Researcher: The target is an adhesin from Yersinia, possibly a single domain of it: MLAGLFLPGKKVPDVGAIIVSDRIAFSTKQLDKKFKHAADFDVVTTKKNSETLKQYETAIKNHIDDTTTFEKGTYGFVKDSKVFFNPTTNNAVVIGKSGEFITGFKVIPGTPQYDNLMKNGVLR

The starting minibinder is: MSDSDDEAREMKKAAREYARYYRRHLRDDQLPAFRELLQRLQKMDDAQEIEDALDDFFEEINRSRAR

Co-folded model of the target and the binder:
């Protein structure tokens, strides 16, 4: 419970934090391609295999189900996508308009991409 | 026209729009890699591969120097 309590000025829509992670379509190909970001979600390993891909998928689901995660903006490279941002970890997960997992990574404060997300609602 | 072709076209369009935004924030030493990226995207047809190439470039930009 390190989230939320230290960000009182954040606008967190109650509805945005309630999306159901079991409705997200995960493909093994996309998880494999995006596994380079898994360490951002505390999946720290040198091995990429079916078990660590499942750990990454589980970490993404946990991010989506976290009550401090809220919908903020869209991913600039994927039209009509939704960004689910956690202000405690600074992790973002991108879900496509059809409910598919696109990517997930940590958005580092002080970078242009963090500023663009916060100011313009566009990740990247 | 397939859904994959539509997605690839939309990602290339978005990349060009972000090129205009990021051009003024890129250092001179980053411009050759960025122009090479845009040339590569023109030859690509797979939406997931296009997105991954963009991801790699912007991850590098945001990790090395936030300008």
């Amino acid at each position: 419970m390190l989230a939320g309590l230290f960000l009182p000025g954040k606008k967190v829509p109650d509805v945005g934090a309630i999306i159901v992670s079991d409705r997200i379509a995960f493909s093994t190909k996309q998880l494999d391609k995006k596994f380079k970001h898994a360490a951002d979600f505390d999946v720290v390993t040198t091995k990429k295999n079916s078990e660590t891909l499942k750990q990454y998928e589980t970490a993404i689901k946990n991010h989506i189900d976290d009550t401090t995660t809220f919908e903020k903006g869209t991913y600039g490279f994927v039209k009509d996508s939704k960004v689910f941002f956690n202000p405690t970890t600074n992790n973002a997960v991108v879900i496509g308009k059809s409910g598919e997992f696109i990517t997930g990574f940590k958005v580092i404060p002080g970078t242009p991409q963090y500023d663009n997300l916060m100011k313009n609602g566009v990740l990247r | 026209m397939s859904d994959s072709d539509d997605e690839a076209r939309e990602m290339k369009k978005a990349a060009r729009e972000y090129a205009r935004y990021y051009r003024r924030h890129l250092r001179d030493d980053q411009l050759p890699a960025f122009r090479e990226l845009l040339q590569r995207l023109q030859k690509m047809d797979d939406a997931q591969e296009i997105e991954d190439a963009l991801d790699d470039f912007f991850e590098e930009i945001n990790r090395s120097r936030a300008r």

Modeller: Every structure and outcome here is a computed prediction, and none is a laboratory measurement.

Researcher: The first step puts glycine in place of Ala14 and isoleucine in place of Tyr18, in the binder's first helix. Ala14 grazes the target's Gly76 and Phe77, while Tyr18 lies against those, Val122 and Arg124.

Modeller: This design is predicted to bind more tightly and becomes the reference. Gly14 still grazes the same loop, Ile18 keeps all but the Val122 contact, and the binder's Tyr22 gains a hydrogen bond to the backbone of target Gln113. Smaller side chains may let the helix settle closer, though neither change can be credited alone.

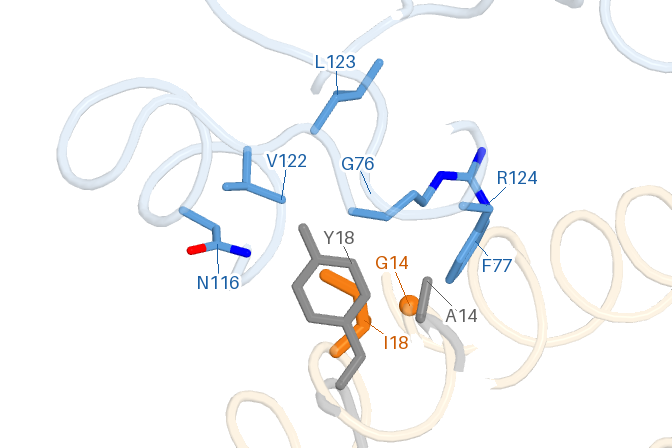
Isoleucine in place of Tyr18 and glycine in place of Ala14 near target Gly76, Phe77 and Arg124, with old side chains gray, new ones orange and target residues blue. In every panel, a dashed line is a polar contact in that particular model; the text counts only contacts that most of the models share.

Researcher: What about phenylalanine in place of Tyr21? In that same helix, the tyrosine touches the target's Pro112 and Asn116 and hydrogen-bonds to the Pro112 backbone.

Modeller: That is expected to hurt. Phe21 retains only the Asn116 contact. It has no hydroxyl to donate the hydrogen bond, which probably explains the loss.

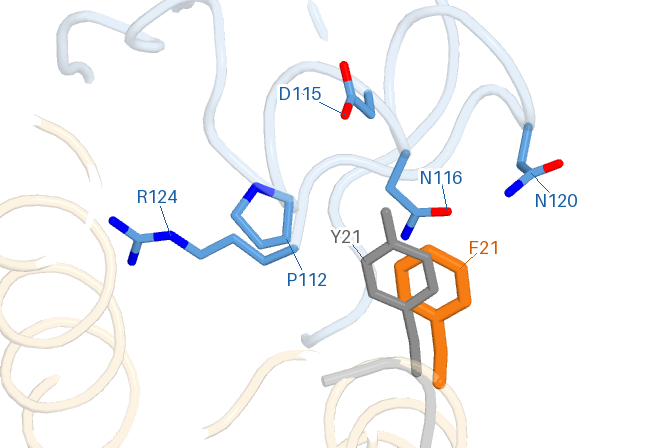
Phenylalanine in place of Tyr21, with target Pro112 and Asn116.

Researcher: And methionine in place of Phe58, which reaches from the third helix to the target's Phe77 and Arg124?

Modeller: Weaker binding is predicted. The variant has no reliable placement on the target, so its contacts cannot be read. A flexible chain may be a poor substitute for a flat ring beside Phe77.

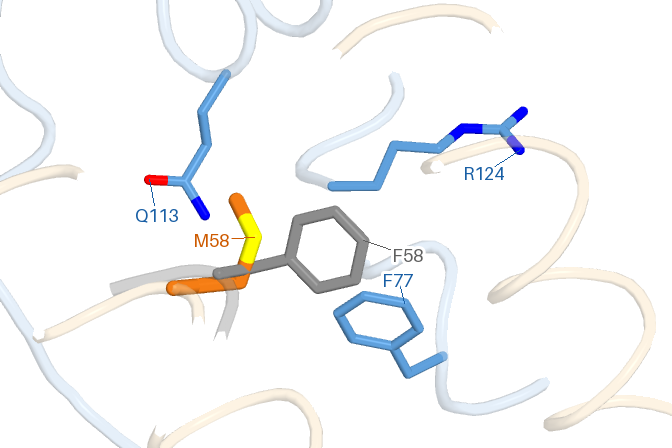
Methionine in place of Phe58, with target Phe77 and Arg124.

Researcher: Next is tryptophan in place of Gly14, which just brushes the target's Gly76 and Phe77.

Modeller: It is predicted to bind more weakly. Again the docking is uncertain, but I suspect there is too little room against that loop for such a large ring.

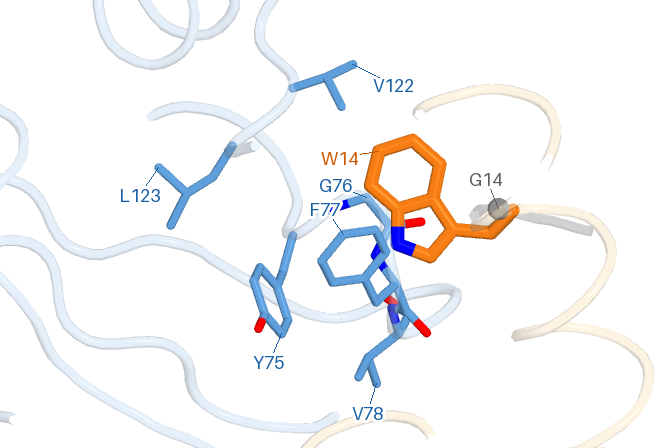
Tryptophan in place of Gly14, laid onto the earlier design's pose near target Gly76 and Phe77.

Researcher: How about aspartate in place of Glu59, in the third helix? The glutamate rests against the target's His37, close to the similarly charged Asp40.

Modeller: This is expected to help greatly, and it becomes the reference. Asp59 keeps the His37 contact, forms a salt bridge with target Arg124 and is no longer close to Asp40. The shorter side chain seems to move the same negative charge from repulsion to attraction.

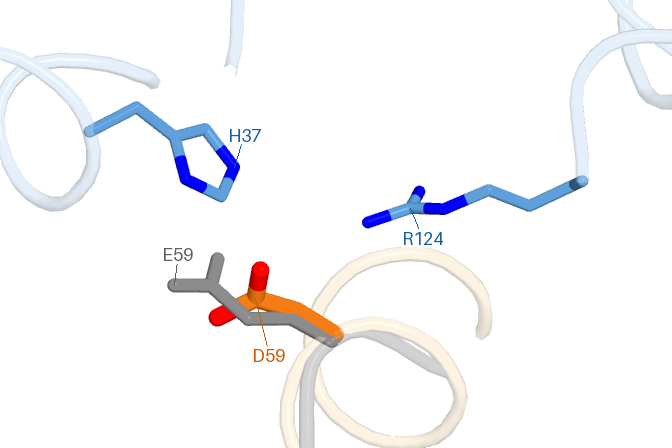
Aspartate in place of Glu59, with target His37 and Arg124.

Researcher: What happens with isoleucine in place of Leu54, a third-helix residue lying against the target's Phe77?

Modeller: Binding is predicted to be much weaker. Ile54 still meets Phe77, but the salt bridges from binder Asp52 to target Lys36 and from binder Asp59 to target Arg124 disappear, as does Tyr22's bond to target Gln113. Isoleucine branches nearer the backbone, which may shift how the helix sits.

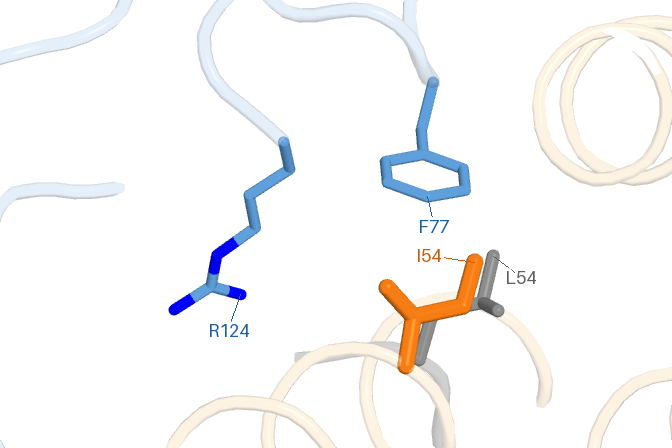
Isoleucine in place of Leu54, with target Phe77 and Arg124.

Researcher: Then phenylalanine in place of His25, in the first helix, where the histidine touches the target's Pro112?

Modeller: The prediction is tighter binding, so this is the new reference. Phe25 touches the same proline, and a nonpolar aromatic face plausibly suits that ring better than polar histidine does.

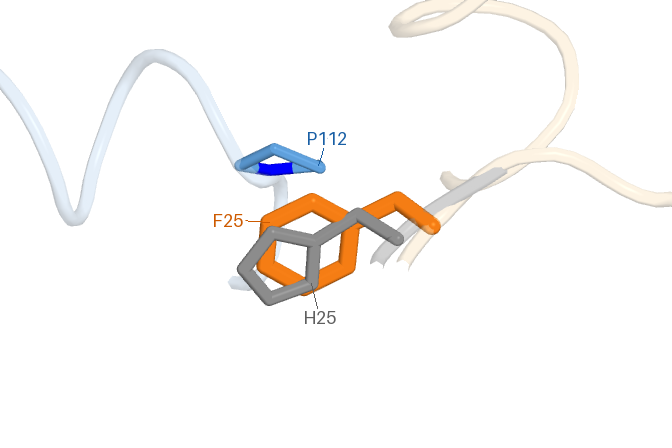
Phenylalanine in place of His25, with target Pro112.

Researcher: Now leucine in place of Met11, with phenylalanine in place of Arg65. Met11, in the first helix, skims the target's Phe77 and Val78, and Arg65, in the third, touches its Pro112.

Modeller: Together they are expected to hurt badly. Leu11 presses against Phe77, and Phe65 reaches target Thr111 as well as Pro112, but the binder's Tyr22 loses its hold on Pro112 and the Gln113 backbone. The new contacts may displace existing ones, though this step cannot separate the changes.

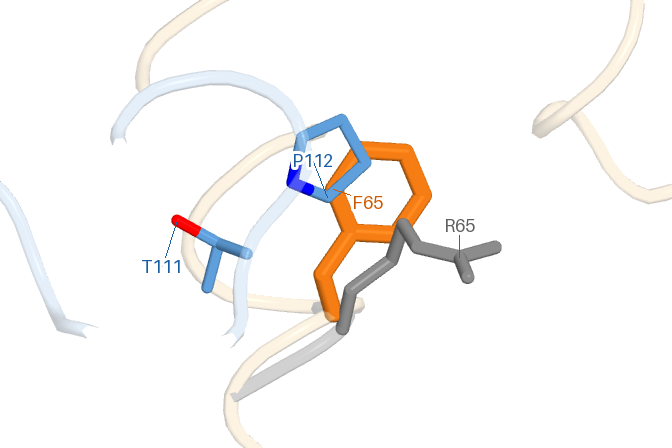
Phenylalanine in place of Arg65, with target Thr111 and Pro112.

Researcher: What does phenylalanine in place of Tyr21 do in this reference? The tyrosine still touches the target's Pro112 and Asn116 and bonds to the Pro112 backbone.

Modeller: Once more it is predicted to bind more weakly. This time the ring keeps both neighbours and only the hydrogen bond goes, which points more clearly to the hydroxyl.

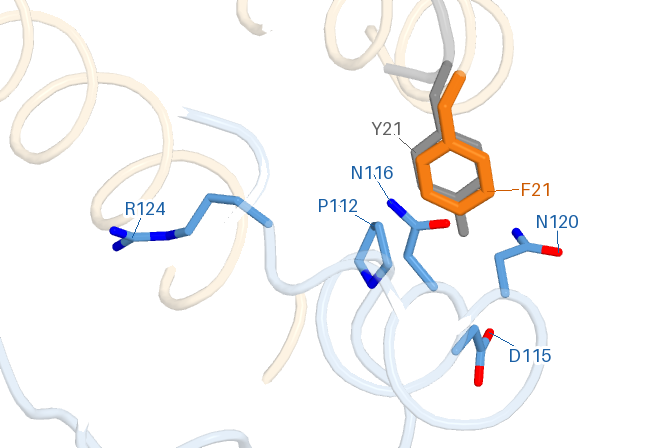
Phenylalanine in place of Tyr21, beside target Pro112, Asp115 and Asn116.

Researcher: And glutamine in place of Ile18, with valine in place of Tyr21? Ile18 sits against the target's Gly76, Phe77 and Arg124, and Tyr21 against its Pro112 and Asn116.

Modeller: Far weaker binding is expected. Gln18 gains a hydrogen bond to the Arg124 backbone but leaves Gly76, and Val21 makes no lasting contact. The binder's Asp59 also loses its salt bridge. Valine is probably too short to do the tyrosine's job, but glutamine may share the blame.

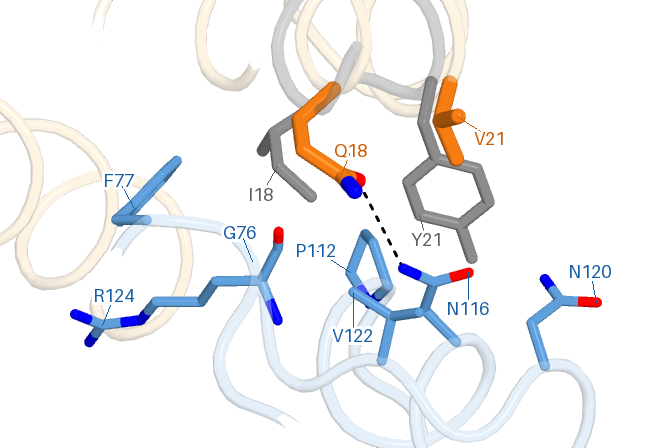
Glutamine in place of Ile18 and valine in place of Tyr21, with target Phe77, Pro112, Asn116 and Arg124.

Researcher: What about isoleucine in place of Asp55? This third-helix aspartate forms salt bridges with the target's Lys34, Lys36 and Arg124, and hydrogen-bonds to its His37.

Modeller: That is expected to hurt severely, and no dependable binding arrangement emerges. A hydrocarbon side chain would leave this cluster of positive charges without its central partner.

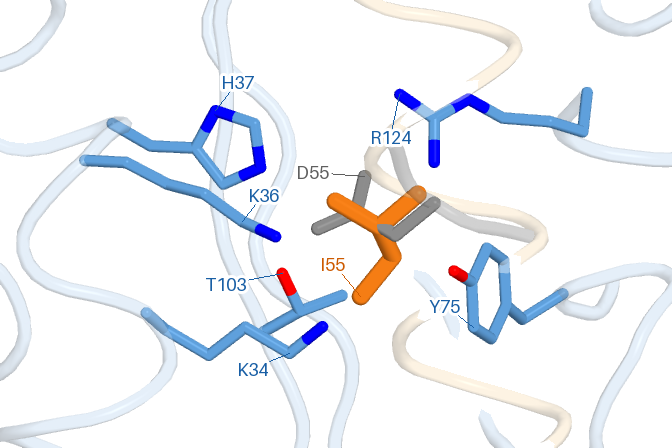
Isoleucine in place of Asp55, laid onto the earlier design's pose among target Lys34, Lys36, His37 and Arg124.

Researcher: Suppose phenylalanine goes in place of both Tyr21 and Arg65. Each touches the target's Pro112, and Tyr21 also bonds to its backbone and meets Asn116.

Modeller: The pair is predicted to bind more weakly. Phe21 lacks the hydrogen bond, Phe65 adds target Thr111, and the binder's Tyr22 again loses Pro112 and Gln113. The change at 21 is unfavorable by itself, so the contribution of Phe65 stays unclear.

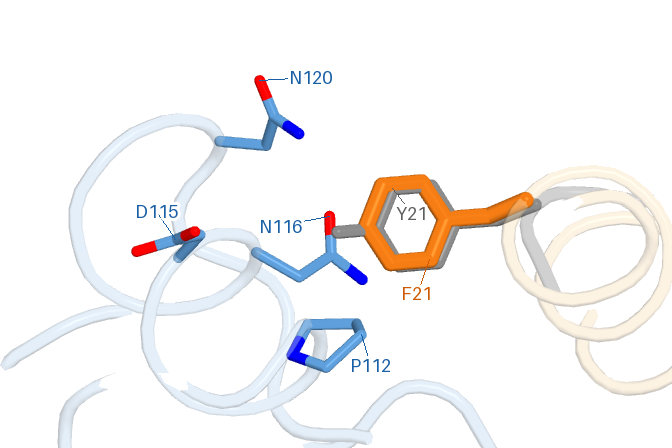
Phenylalanine in place of Tyr21, near target Pro112, Asn116 and Asn120.

Researcher: Next comes lysine in place of Asp52, which pairs from the third helix with the target's Lys34 and Lys36.

Modeller: A large loss of affinity is predicted. Both salt bridges vanish, Lys52 merely touches target Lys33, and the binder's Tyr21 swings from target Pro112 to Asp115. Facing these lysines with another positive charge likely turns attraction into repulsion.

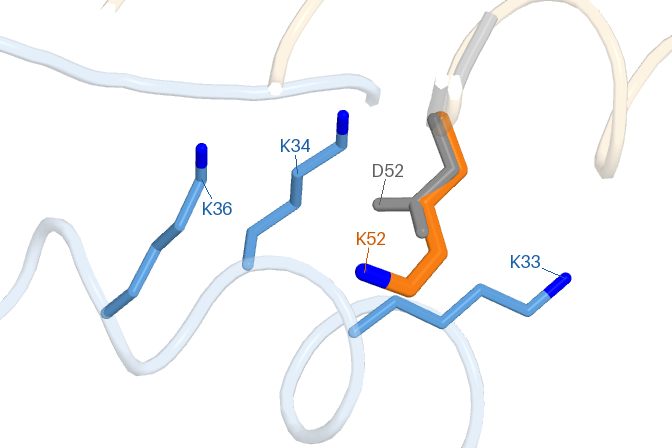
Lysine in place of Asp52, with target Lys33, Lys34 and Lys36.

Researcher: And phenylalanine in place of Gln48, with leucine in place of Arg63? Toward opposite ends of the third helix, Gln48 hydrogen-bonds to the target's Lys29 and Arg63 forms a salt bridge with its Asp40.

Modeller: These are expected to hurt a great deal. Neither new residue finds a steady partner, and the binder's Tyr22 loses its bonds to the backbone of target Gln113 and Arg124. Nonpolar groups seem ill suited to these charged edges, although either change could dominate.

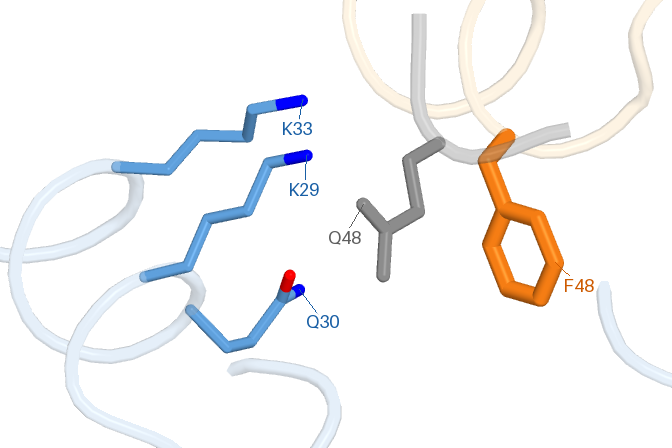
Phenylalanine in place of Gln48, with target Lys29, Gln30 and Lys33.

Researcher: What about leucine in place of Met11 by itself? The methionine only skims the target's Phe77 and Val78.

Modeller: Even alone, it is predicted to bind much more weakly. Leu11 sits more firmly against Phe77, but the binder's Tyr21 and Tyr22 lose their bonds to the backbone of target Pro112 and Gln113. The branched side chain may tilt the helix, and it could account for the earlier result alongside Phe65.

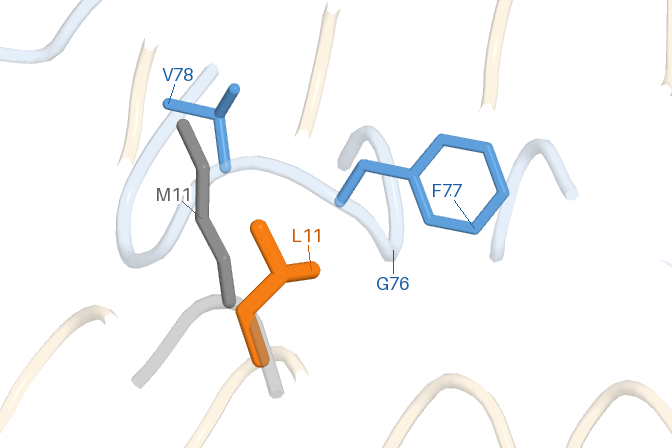
Leucine in place of Met11, with target Gly76, Phe77 and Val78.

Researcher: How does isoleucine in place of Leu54, still beside the target's Phe77, fare now that Phe25 is present?

Modeller: It is again expected to hurt considerably. The Phe77 contact survives, but this time the binder's Tyr21 comes away from target Pro112, and its Glu10 from target Lys79. The local contact doesn't explain either result, though both suggest that side-chain shape here affects the wider fit.

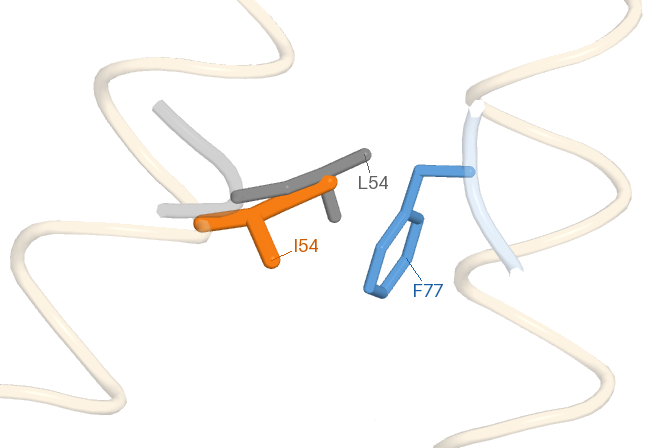
Isoleucine in place of Leu54, with target Phe77.

Researcher: And methionine in place of Phe58 in this reference, where the ring touches only the target's Phe77?

Modeller: Much weaker binding is predicted. Met58 reaches both Phe77 and target Arg124, yet the binder's Tyr21 and Tyr22 lose their bonds to target Pro112 and Gln113. The rigid ring may help hold those residues in position, which an extra contact cannot replace.

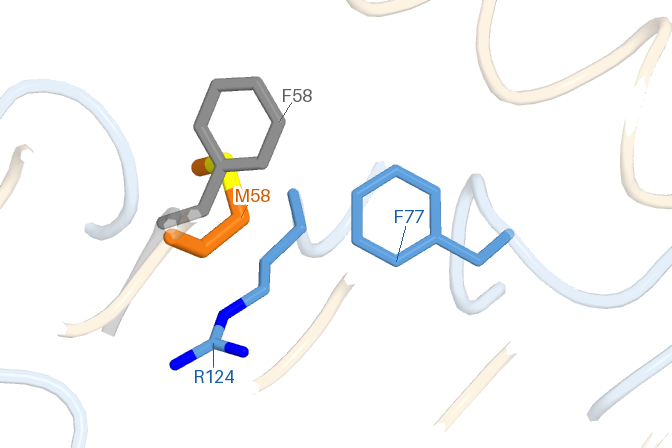
Methionine in place of Phe58, between target Phe77 and Arg124.

Researcher: What about aspartate in place of Glu17, a first-helix residue with no persistent target contact?

Modeller: Predicted binding is essentially unchanged, and the reference stands. Asp17 also stays clear of the target, so shortening this acid probably matters little.

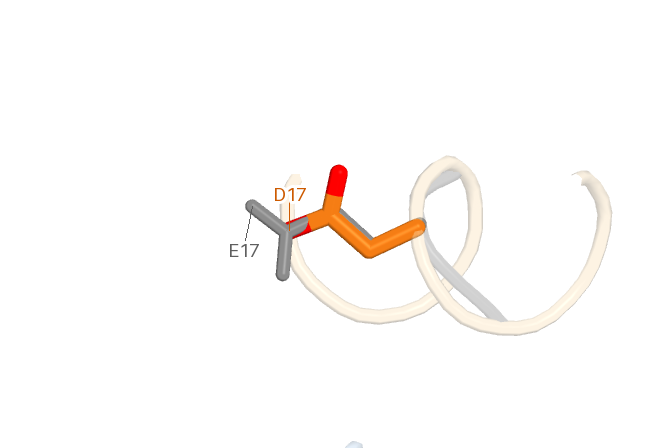
Aspartate in place of Glu17, with no target residue close enough to be drawn.

Researcher: Which design comes out best overall?

Modeller: The one carrying Gly14, Ile18, Phe25 and Asp59. Its interface is modelled with confidence, and it is predicted to bind far more tightly than the start: MSDSDDEAREMKKGAREIARYYRRFLRDDQLPAFRELLQRLQKMDDAQEIEDALDDFFDEINRSRAR

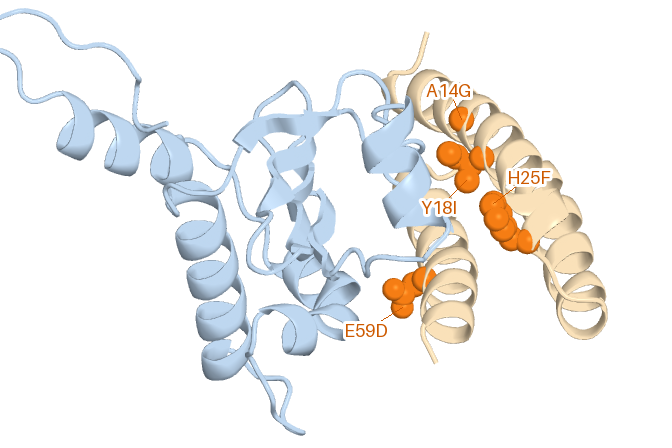
The final complex, with the target pale blue, the binder pale orange and side chains that differ from the start as orange spheres.

Researcher: So what does this target want from a binder?

Modeller: The predictions favor an acidic helix face against the target's Lys34, Lys36, His37 and Arg124. Binder Asp52 and Asp55 are central, with Glu51 and Asp56 alongside, and a short aspartate at 59 reaches Arg124 while avoiding target Asp40. Polar partners at the edges, binder Gln48 and Arg63, are favored over a nonpolar pair.

Around the target's Phe77, they favor nonpolar side chains of particular shapes: the binder's Leu54, Phe58 and Met11, with compact Gly14 and Ile18 supported as a pair. Near the target's Pro112, they favor aromatic rings, with phenylalanine at binder position 25 and tyrosine at 21 for its hydrogen bond. The binder's Tyr22 is never changed, but its bond to the target's Gln113 backbone often disappears in designs predicted to be weaker.

They disfavor a positive charge at 52, a nonpolar residue at 55, a bulky ring at 14 and loss of the hydroxyl at 21. Even mild substitutions beside Phe77 are predicted to be costly, so an added contact there should be weighed against what the rest of the interface loses.